# Side-chain swaps in an antibody Fv modelled against an RNA-binding domain

The target is a double-stranded RNA-binding (DRBM) domain of human double-stranded RNA-specific adenosine deaminase. The site spans several strands, neighbouring loops and one face of a helix.

Target sequence: NPVGGLLEYARSHGFAAEFKLVDQSGPPHEPKFVYQAKVGGRWFPAVCAHSKKQGKQEAADAALRVLIG

Starting antibody Fv: VH: EVQLLESGGGLVQPGGSLRLSCAASGFPFSKYEMSWVRQAPGKGLEWVSSIDSNSVFIYYADSVKGRFTISRDNSKNTLYLQMNSLRAEDTAVYYCARLLQFSLGDFGEQAVWGQGTTVTVSS VL: QAVLTQPASLSASPGASASLTCTLRSGSSGLVYIYYWYQQKPGSPPQYLLRYLSDSFKQQGSGVPSRFSGSKDASANAGILLISGLQSEDEADYYCMIQYGTGGVFGGGTKLTVL

All structures and binding effects described here are computed, not measured. Binder residues carry the prefix H: (heavy chain) or L: (light chain), target residues carry none, and numbering is sequential along each chain. Each trial modifies the reference, meaning the best design so far, and is compared with it.

## Trial 1: H:Phe102Tyr + H:Leu104Val + H:Gly105Leu

In CDR-H3, H:Phe102 rests on Arg42 and Trp43, H:Leu104 meets Gln36, and H:Gly105 grazes Lys20. The variant probably ranks worse. Tyrosine shifts to Gln36, Pro45 and Ala46, valine to Lys20 and Val22, and leucine takes Trp43. This rearrangement may be costly because light-chain hydrogen bonds to Asp23 and Arg42 disappear.

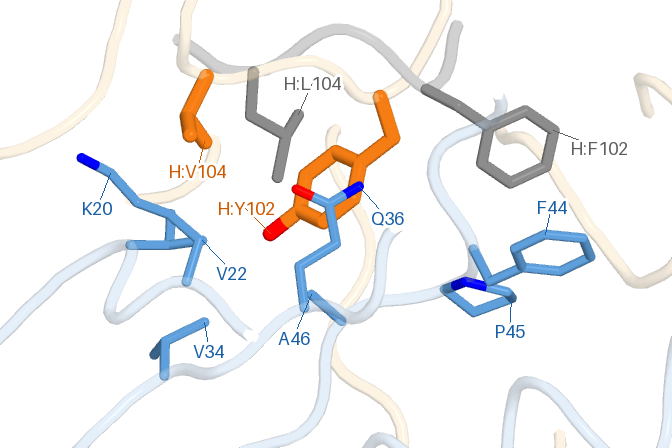
H:Phe102Tyr and H:Leu104Val near Val22, Gln36 and Pro45, with old side chains gray, new ones orange and target residues blue. The close-ups each come from a single predicted structure, whose polar contacts are dashed; only those that persist from model to model count as bonds in the text.

## Trial 2: H:Leu104Met + H:Gly105Ser + L:Ser54His + L:Phe57Leu

The heavy-chain positions face Gln36 and Lys20; in CDR-L2, L:Ser54 hydrogen-bonds to Asp23 and L:Phe57 covers Val22 and Asp23. The ranking is essentially unchanged. Histidine preserves the bond, while methionine adds Ala46 and leucine gives up Val22, so gains and losses plausibly cancel.

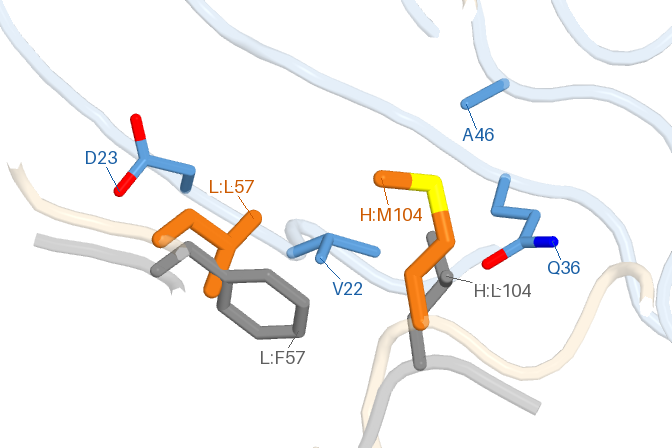
H:Leu104Met and L:Phe57Leu with Val22, Asp23, Gln36 and Ala46.

## Trial 3: H:Val56Ser + H:Leu104Pro + L:Thr102Ser

H:Val56 touches Phe15, H:Leu104 touches Gln36, and L:Thr102 makes a backbone hydrogen bond with Arg42. The design ranks worse. Both serines retain their partners, but proline moves to Lys20, Val22 and Trp43. Lost hydrogen bonds from L:Val32 to Ala46 and L:Ser54 to Asp23 may explain the decline.

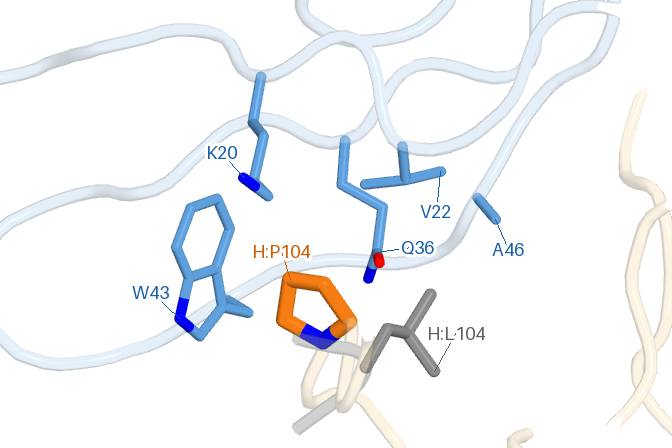
H:Leu104Pro among Lys20, Val22, Gln36 and Trp43.

## Trial 4: H:Glu33Tyr + H:Val56Trp + H:Phe102Trp

Large aromatics replace H:Glu33, which forms a salt bridge from CDR-H1 to Arg42, and the residues contacting Phe15, Arg42 and Trp43. The result ranks far worse, and the complex cannot be modelled reliably. Lost charge pairing and crowding are both possible causes.

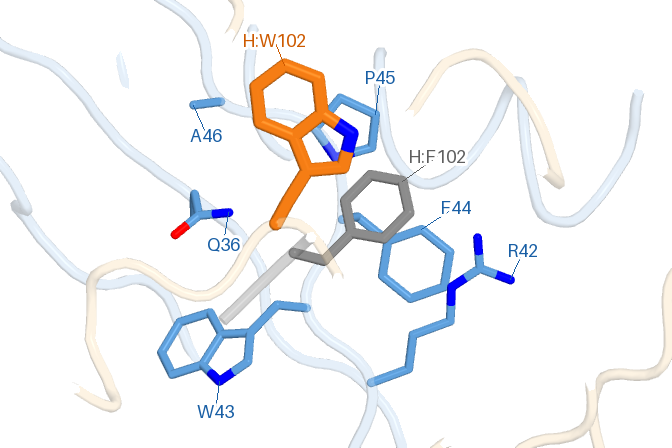
H:Phe102Trp beside Gln36, Arg42 and Trp43.

## Trial 5: H:Leu100Pro + H:Phe102Tyr + L:Thr102Ser

H:Leu100 has no stable target contact, whereas H:Phe102 and L:Thr102 both engage Arg42. This combination ranks worse. Tyrosine lies along Trp43, Phe44 and Pro45, serine only brushes Arg42, and the CDR-L2 hydrogen bonds to Asp23 vanish. Proline could act indirectly by reshaping CDR-H3.

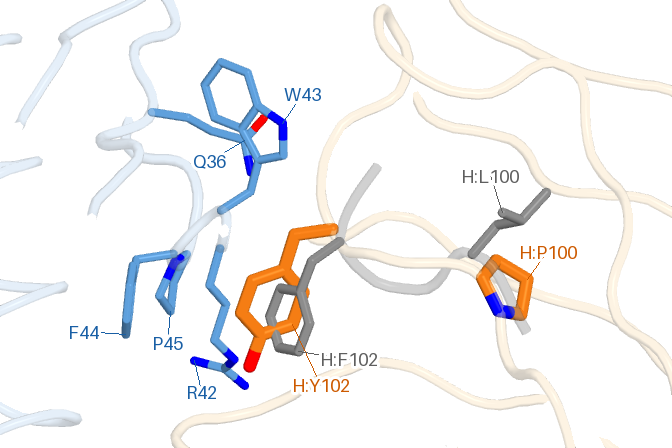
H:Phe102Tyr and H:Leu100Pro with Trp43, Phe44 and Pro45.

## Trial 6: H:Glu33Asn + H:Tyr59Gln + L:Ser56Ala

H:Glu33 and H:Tyr59 hold Arg42 by charge and packing, and L:Ser56 hydrogen-bonds to Asp23. Replacing them gives a far worse ranking and no dependable binding geometry. None of these swaps adds bulk, which points toward lost interactions rather than crowding.

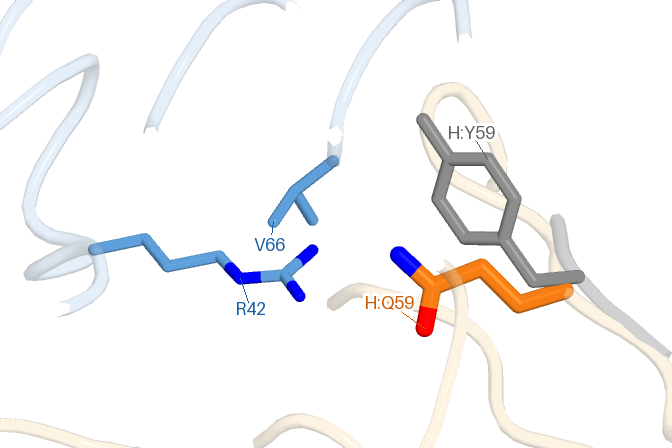
H:Tyr59Gln near Arg42 and Val66, with the old binder superposed on the new pose.

## Trial 7: H:Glu33Trp + L:Val32Leu + L:Ser56Tyr

Alongside the partners of Arg42 and Asp23, this trial changes L:Val32 in CDR-L1, which pairs backbones with Ala46 and lies against Ala46, Val47 and Cys48. It ranks far worse. The Fv's placement is uncertain, and removal of the salt bridge is again a suspect.

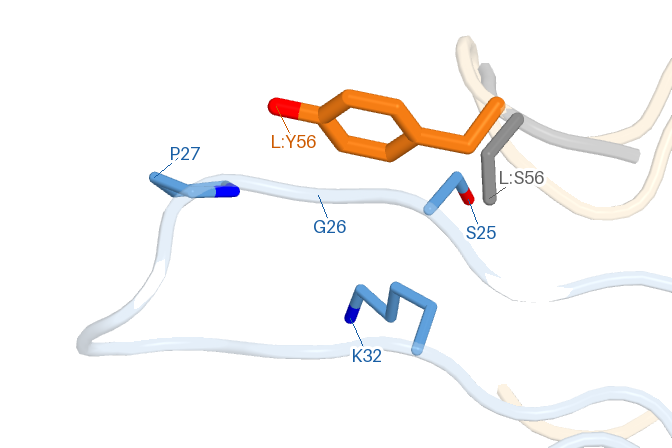
L:Ser56Tyr near Ser25, Pro27 and Lys32, with the old binder overlaid on the new pose.

## Trial 8: H:Leu104Ile + L:Gly30Ser

H:Leu104 contacts Gln36, and L:Gly30 pairs backbones with Cys48. The variant ranks slightly better and becomes the reference. Isoleucine keeps Gln36 and adds Val22, a hydrophobic contact that may supply the gain. Serine only skims Val47, Cys48 and Glu58 in this model.

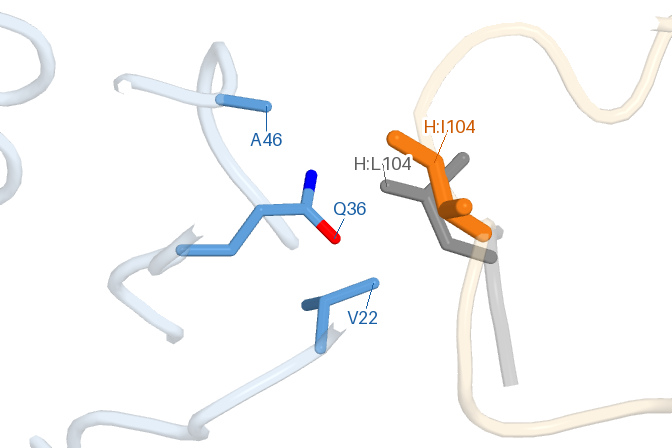
H:Leu104Ile with Val22, Gln36 and Ala46.

## Trial 9: H:Ser103Asn + H:Ile104Pro + H:Glu109Asn + L:Gly101Tyr

H:Ser103 grazes Trp43, H:Ile104 meets Val22 and Gln36, H:Glu109 has no steady partner, and L:Gly101 in CDR-L3 brushes Pro45 and Val66. The design ranks about level and is not kept. Tyrosine reaches the helix at Ala62, Arg65 and Val66, but proline leaves Gln36 and CDR-H2 loses some packing, possibly offsetting that gain.

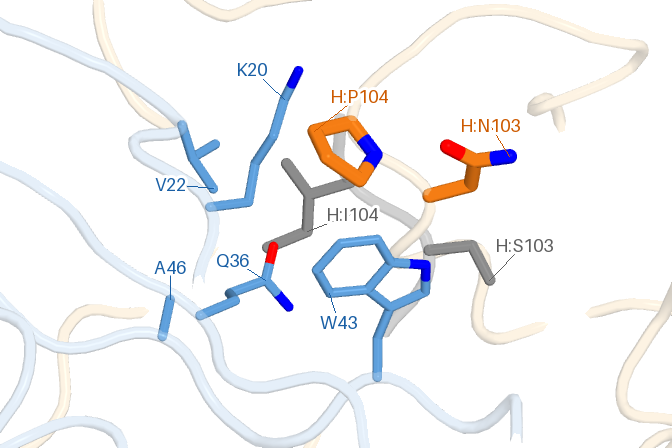
H:Ile104Pro and H:Ser103Asn near Val22, Gln36 and Trp43.

## Trial 10: H:Ser103Asn + L:Leu53Phe + L:Gly101Tyr + L:Thr102Ala

H:Ser103 and L:Gly101 make only glancing contacts; L:Leu53 rests on Asp23 and Val34, and L:Thr102 bonds to Arg42. This set ranks better, and all four swaps enter the reference.

Tyrosine covers Ala62, Arg65 and Val66 and hydrogen-bonds to Arg65. Asparagine settles against Trp43, phenylalanine keeps Val34, and alanine gives up the Arg42 bond. H:Ile104 also gains a backbone hydrogen bond to Gln36. Set beside trial 9, this suggests that covering the helix pays when CDR-H3 keeps hold of Gln36, although no swap is isolated.

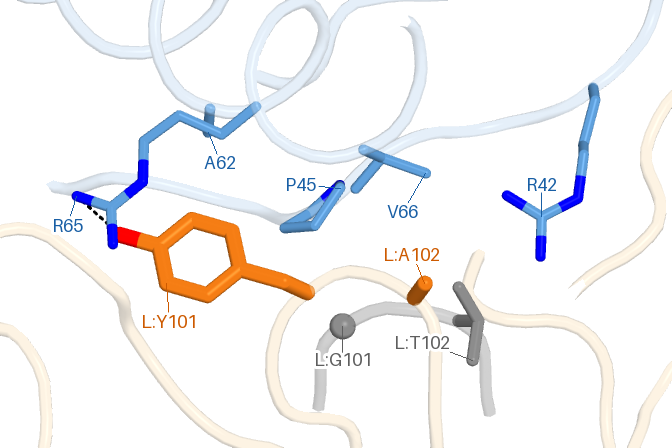
L:Gly101Tyr and L:Thr102Ala with Arg42, Ala62, Arg65 and Val66.

## Trial 11: H:Phe102Tyr + H:Ile104Pro

Both reference residues make backbone hydrogen bonds to Gln36, and H:Ile104 also touches Val22 and Ala46. The pair of swaps ranks worse. Tyrosine keeps its bond and adds contacts from Arg42 through Pro45. Proline, which has no amide hydrogen and restricts the backbone, loses its Gln36 bond and is the likelier liability.

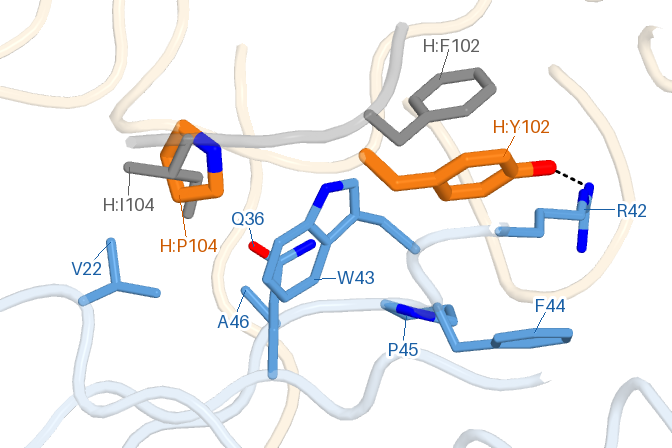
H:Phe102Tyr and H:Ile104Pro around Val22, Gln36 and Arg42.

## Trial 12: H:Phe57Met + L:Tyr101Met + L:Ala102Ile

H:Phe57 of CDR-H2 sits among Phe15, Arg42, Phe44 and Leu67, L:Tyr101 covers the helix, and L:Ala102 grazes Val66. The ranking worsens. H:Met57 and L:Ile102 keep their predecessors' neighbours, but L:Met101 loses Ala62 and the Arg65 hydrogen bond. Flexible chains may fill these surfaces less well than rings.

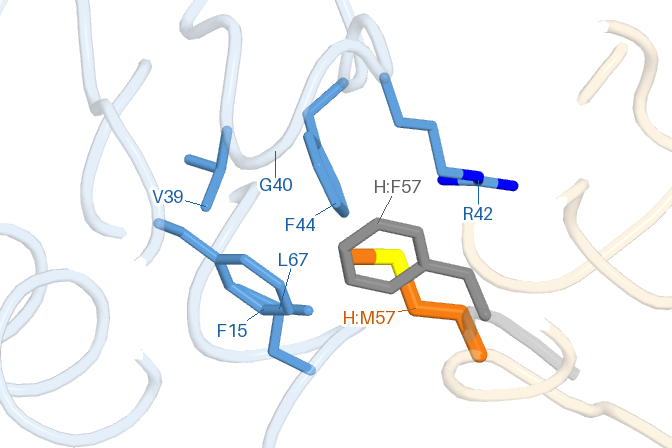
H:Phe57Met among Phe15, Arg42, Phe44 and Leu67.

## Trial 13: H:Phe57Ile + H:Phe102Met + L:Ser30Lys

H:Phe57 occupies the Phe15 patch, H:Phe102 bonds to Gln36, and L:Ser30 now pairs backbones with Cys48. The variant ranks about the same, so the reference stands. Isoleucine trades Phe15 for Val66, methionine adds Trp43 and Pro45, and lysine reaches Glu58. Both backbone bonds survive, which may explain the tolerance.

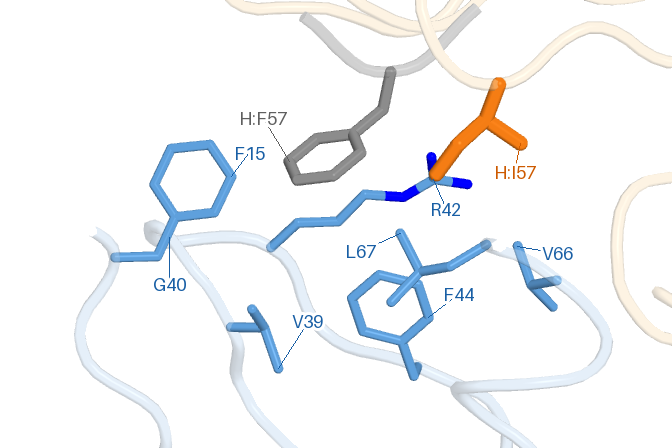
H:Phe57Ile with Phe15, Phe44, Val66 and Leu67.

## Trial 14: H:Ile104Pro + H:Gly105Leu

H:Ile104 engages Val22, Ala46 and Gln36, while H:Gly105 has no consistent partner. This design ranks worse. Proline exchanges all those interactions for contact with Trp43, and leucine finds nothing stable, suggesting that the loop has lost its footing on the strands.

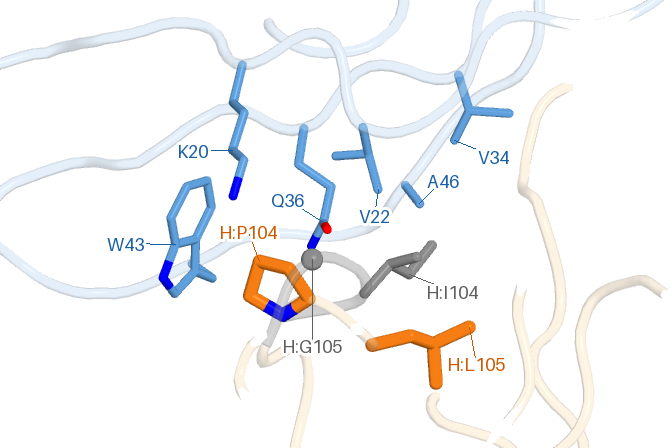
H:Ile104Pro and H:Gly105Leu near Val22, Gln36 and Trp43.

## Trial 15: H:Asn54Gly + H:Phe102Tyr + L:Ser28Ile + L:Ala102Ser

Neither H:Asn54 nor L:Ser28 steadily contacts the target; H:Phe102 bonds to Gln36 and L:Ala102 brushes Val66. Together the swaps rank far worse. Their own contacts do not explain this, since tyrosine keeps its bond and adds Pro45 and Ala46. CDR-L1, however, loses its backbone pairing with Ala46 and Cys48, perhaps because L:Ile28 disturbs that loop.

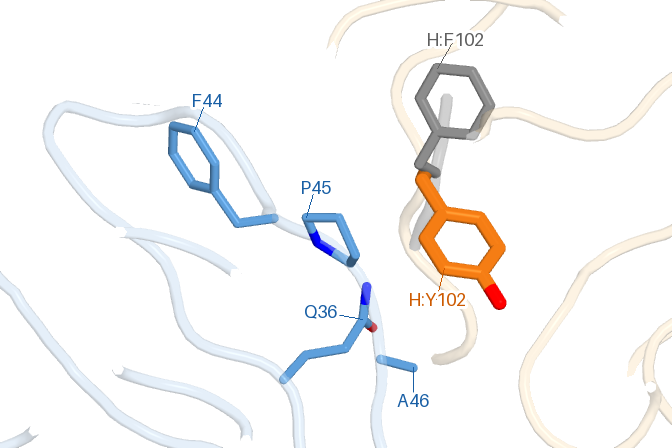
H:Phe102Tyr with Gln36, Phe44, Pro45 and Ala46.

## Trial 16: H:Glu33Tyr + H:Phe57Pro + L:Ser30Tyr + L:Leu31Ile

H:Glu33 pairs with Arg42, H:Phe57 fills the adjacent hydrophobic patch, L:Ser30 bonds to Cys48, and L:Leu31 lightly touches Pro45 and nearby residues. The outcome is a far worse ranking, without a trustworthy model of the complex. It fits a need for the salt bridge, though several anchors change at once.

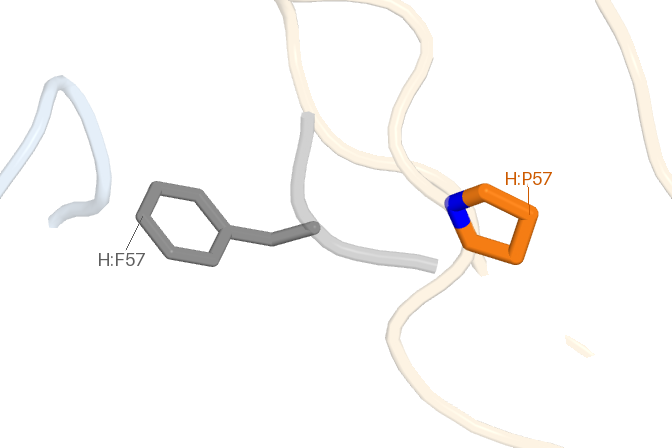
H:Phe57Pro, with the old binder overlaid on the new pose and no target residue drawn.

## Trial 17: H:Tyr59Gln + H:Phe102Met + L:Ser30Val + L:Val32Leu

H:Tyr59 now rests on Val66, H:Phe102 bonds to Gln36, and L:Ser30 and L:Val32 pair with Cys48 and Ala46. The variant ranks far worse. Glutamine gains a hydrogen bond to Arg42 and methionine adds packing, but both CDR-L1 backbone bonds disappear. Because methionine is tolerated in trial 13, the lost pairing is the more plausible cause.

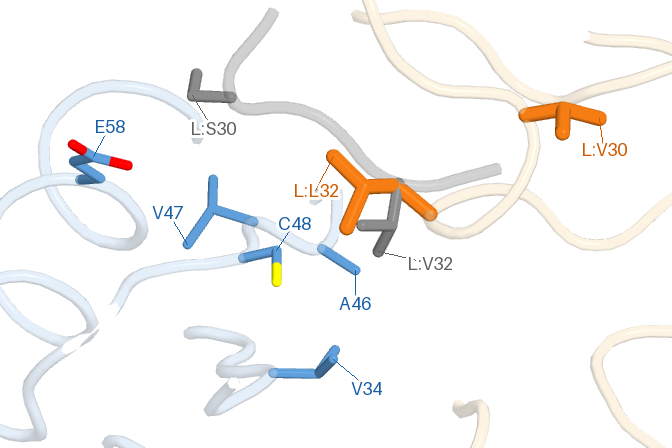
L:Val32Leu and L:Ser30Val along Ala46, Val47 and Cys48.

## Trial 18: H:Val56Ile + H:Phe102Tyr + L:Phe57His

H:Val56 touches Phe15, H:Phe102 bonds to Gln36, and L:Phe57 lies against Asp23. The design ranks better and becomes the reference. Isoleucine stays on Phe15, tyrosine adds Phe44 and Pro45, and histidine hydrogen-bonds to Asp23. A polar ring should suit a carboxylate better than phenylalanine does, but the credit belongs to the set, particularly as H:Tyr102 also appears in poorer designs.

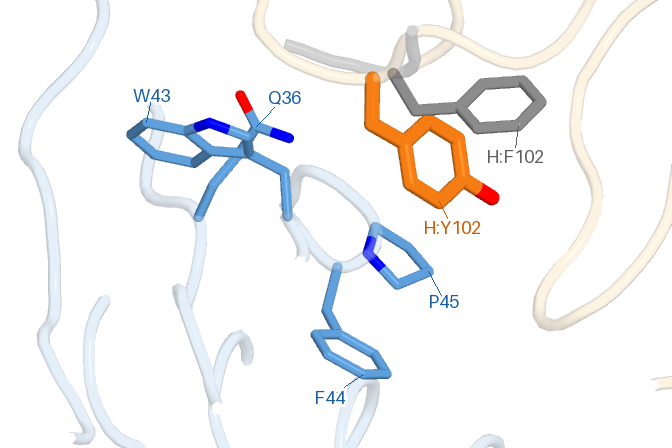
H:Phe102Tyr beside Gln36, Trp43, Phe44 and Pro45.

## Trial 19: H:Pro28Thr + H:Asn103Glu + H:Ile104Pro + L:Tyr101Leu

H:Pro28 has no steady contact, H:Asn103 meets Trp43, H:Ile104 holds Val22 and Gln36, and L:Tyr101 covers the helix. The result ranks far worse. Glutamate gains a salt bridge to Lys20, yet both backbone bonds to Gln36 are lost and leucine scarcely reaches the helix. These losses probably outweigh the new charge pair.

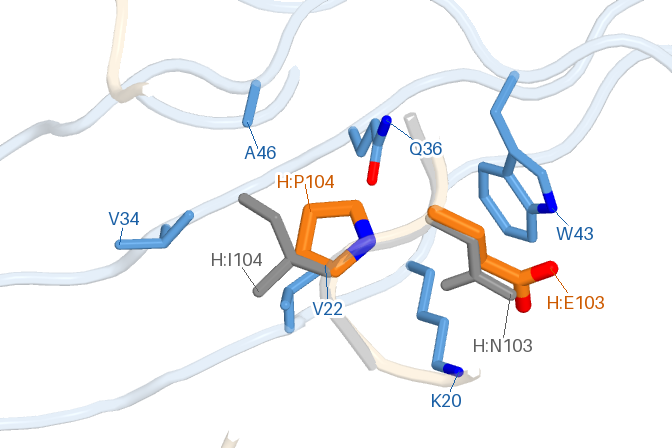
H:Ile104Pro and H:Asn103Glu near Lys20, Gln36 and Trp43.

## What the target wants from a binder

The overall best design comes from trial 18, incorporates the swaps of trials 8 and 10, and ranks far better than the start, with a confidently predicted interface.

Final design: VH: EVQLLESGGGLVQPGGSLRLSCAASGFPFSKYEMSWVRQAPGKGLEWVSSIDSNSIFIYYADSVKGRFTISRDNSKNTLYLQMNSLRAEDTAVYYCARLLQYNIGDFGEQAVWGQGTTVTVSS VL: QAVLTQPASLSASPGASASLTCTLRSGSSSLVYIYYWYQQKPGSPPQYLLRYFSDSHKQQGSGVPSRFSGSKDASANAGILLISGLQSEDEADYYCMIQYYAGGVFGGGTKLTVL

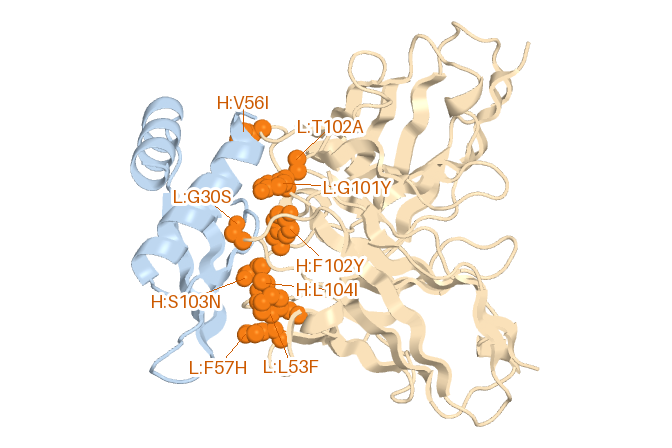
The final complex, with the target pale blue, the binder pale orange and side chains that differ from the start as orange spheres.

The predictions favor three polar anchors: glutamate at H:33 against Arg42, backbone pairing of L:Ser30 and L:Val32 with Cys48 and Ala46, and backbone bonds from H:Tyr102 and H:Ile104 to Gln36. Around them, they favor hydrophobic side chains at H:56 and H:57 for the patch of Phe15, Phe44 and Leu67, isoleucine at H:104 for Val22, and tyrosine at L:101 for the helix. Asparagine at H:103 on Trp43, phenylalanine at L:53 on Val34 and a hydrogen-bonding histidine at L:57 on Asp23 complete the modelled interface.

Although swaps are only tested in groups, the predictions argue against replacing H:Glu33, placing proline at H:104, or making CDR-L1 changes that break its backbone pairing. New side-chain contacts are expected to improve binding mainly when these anchors stay intact.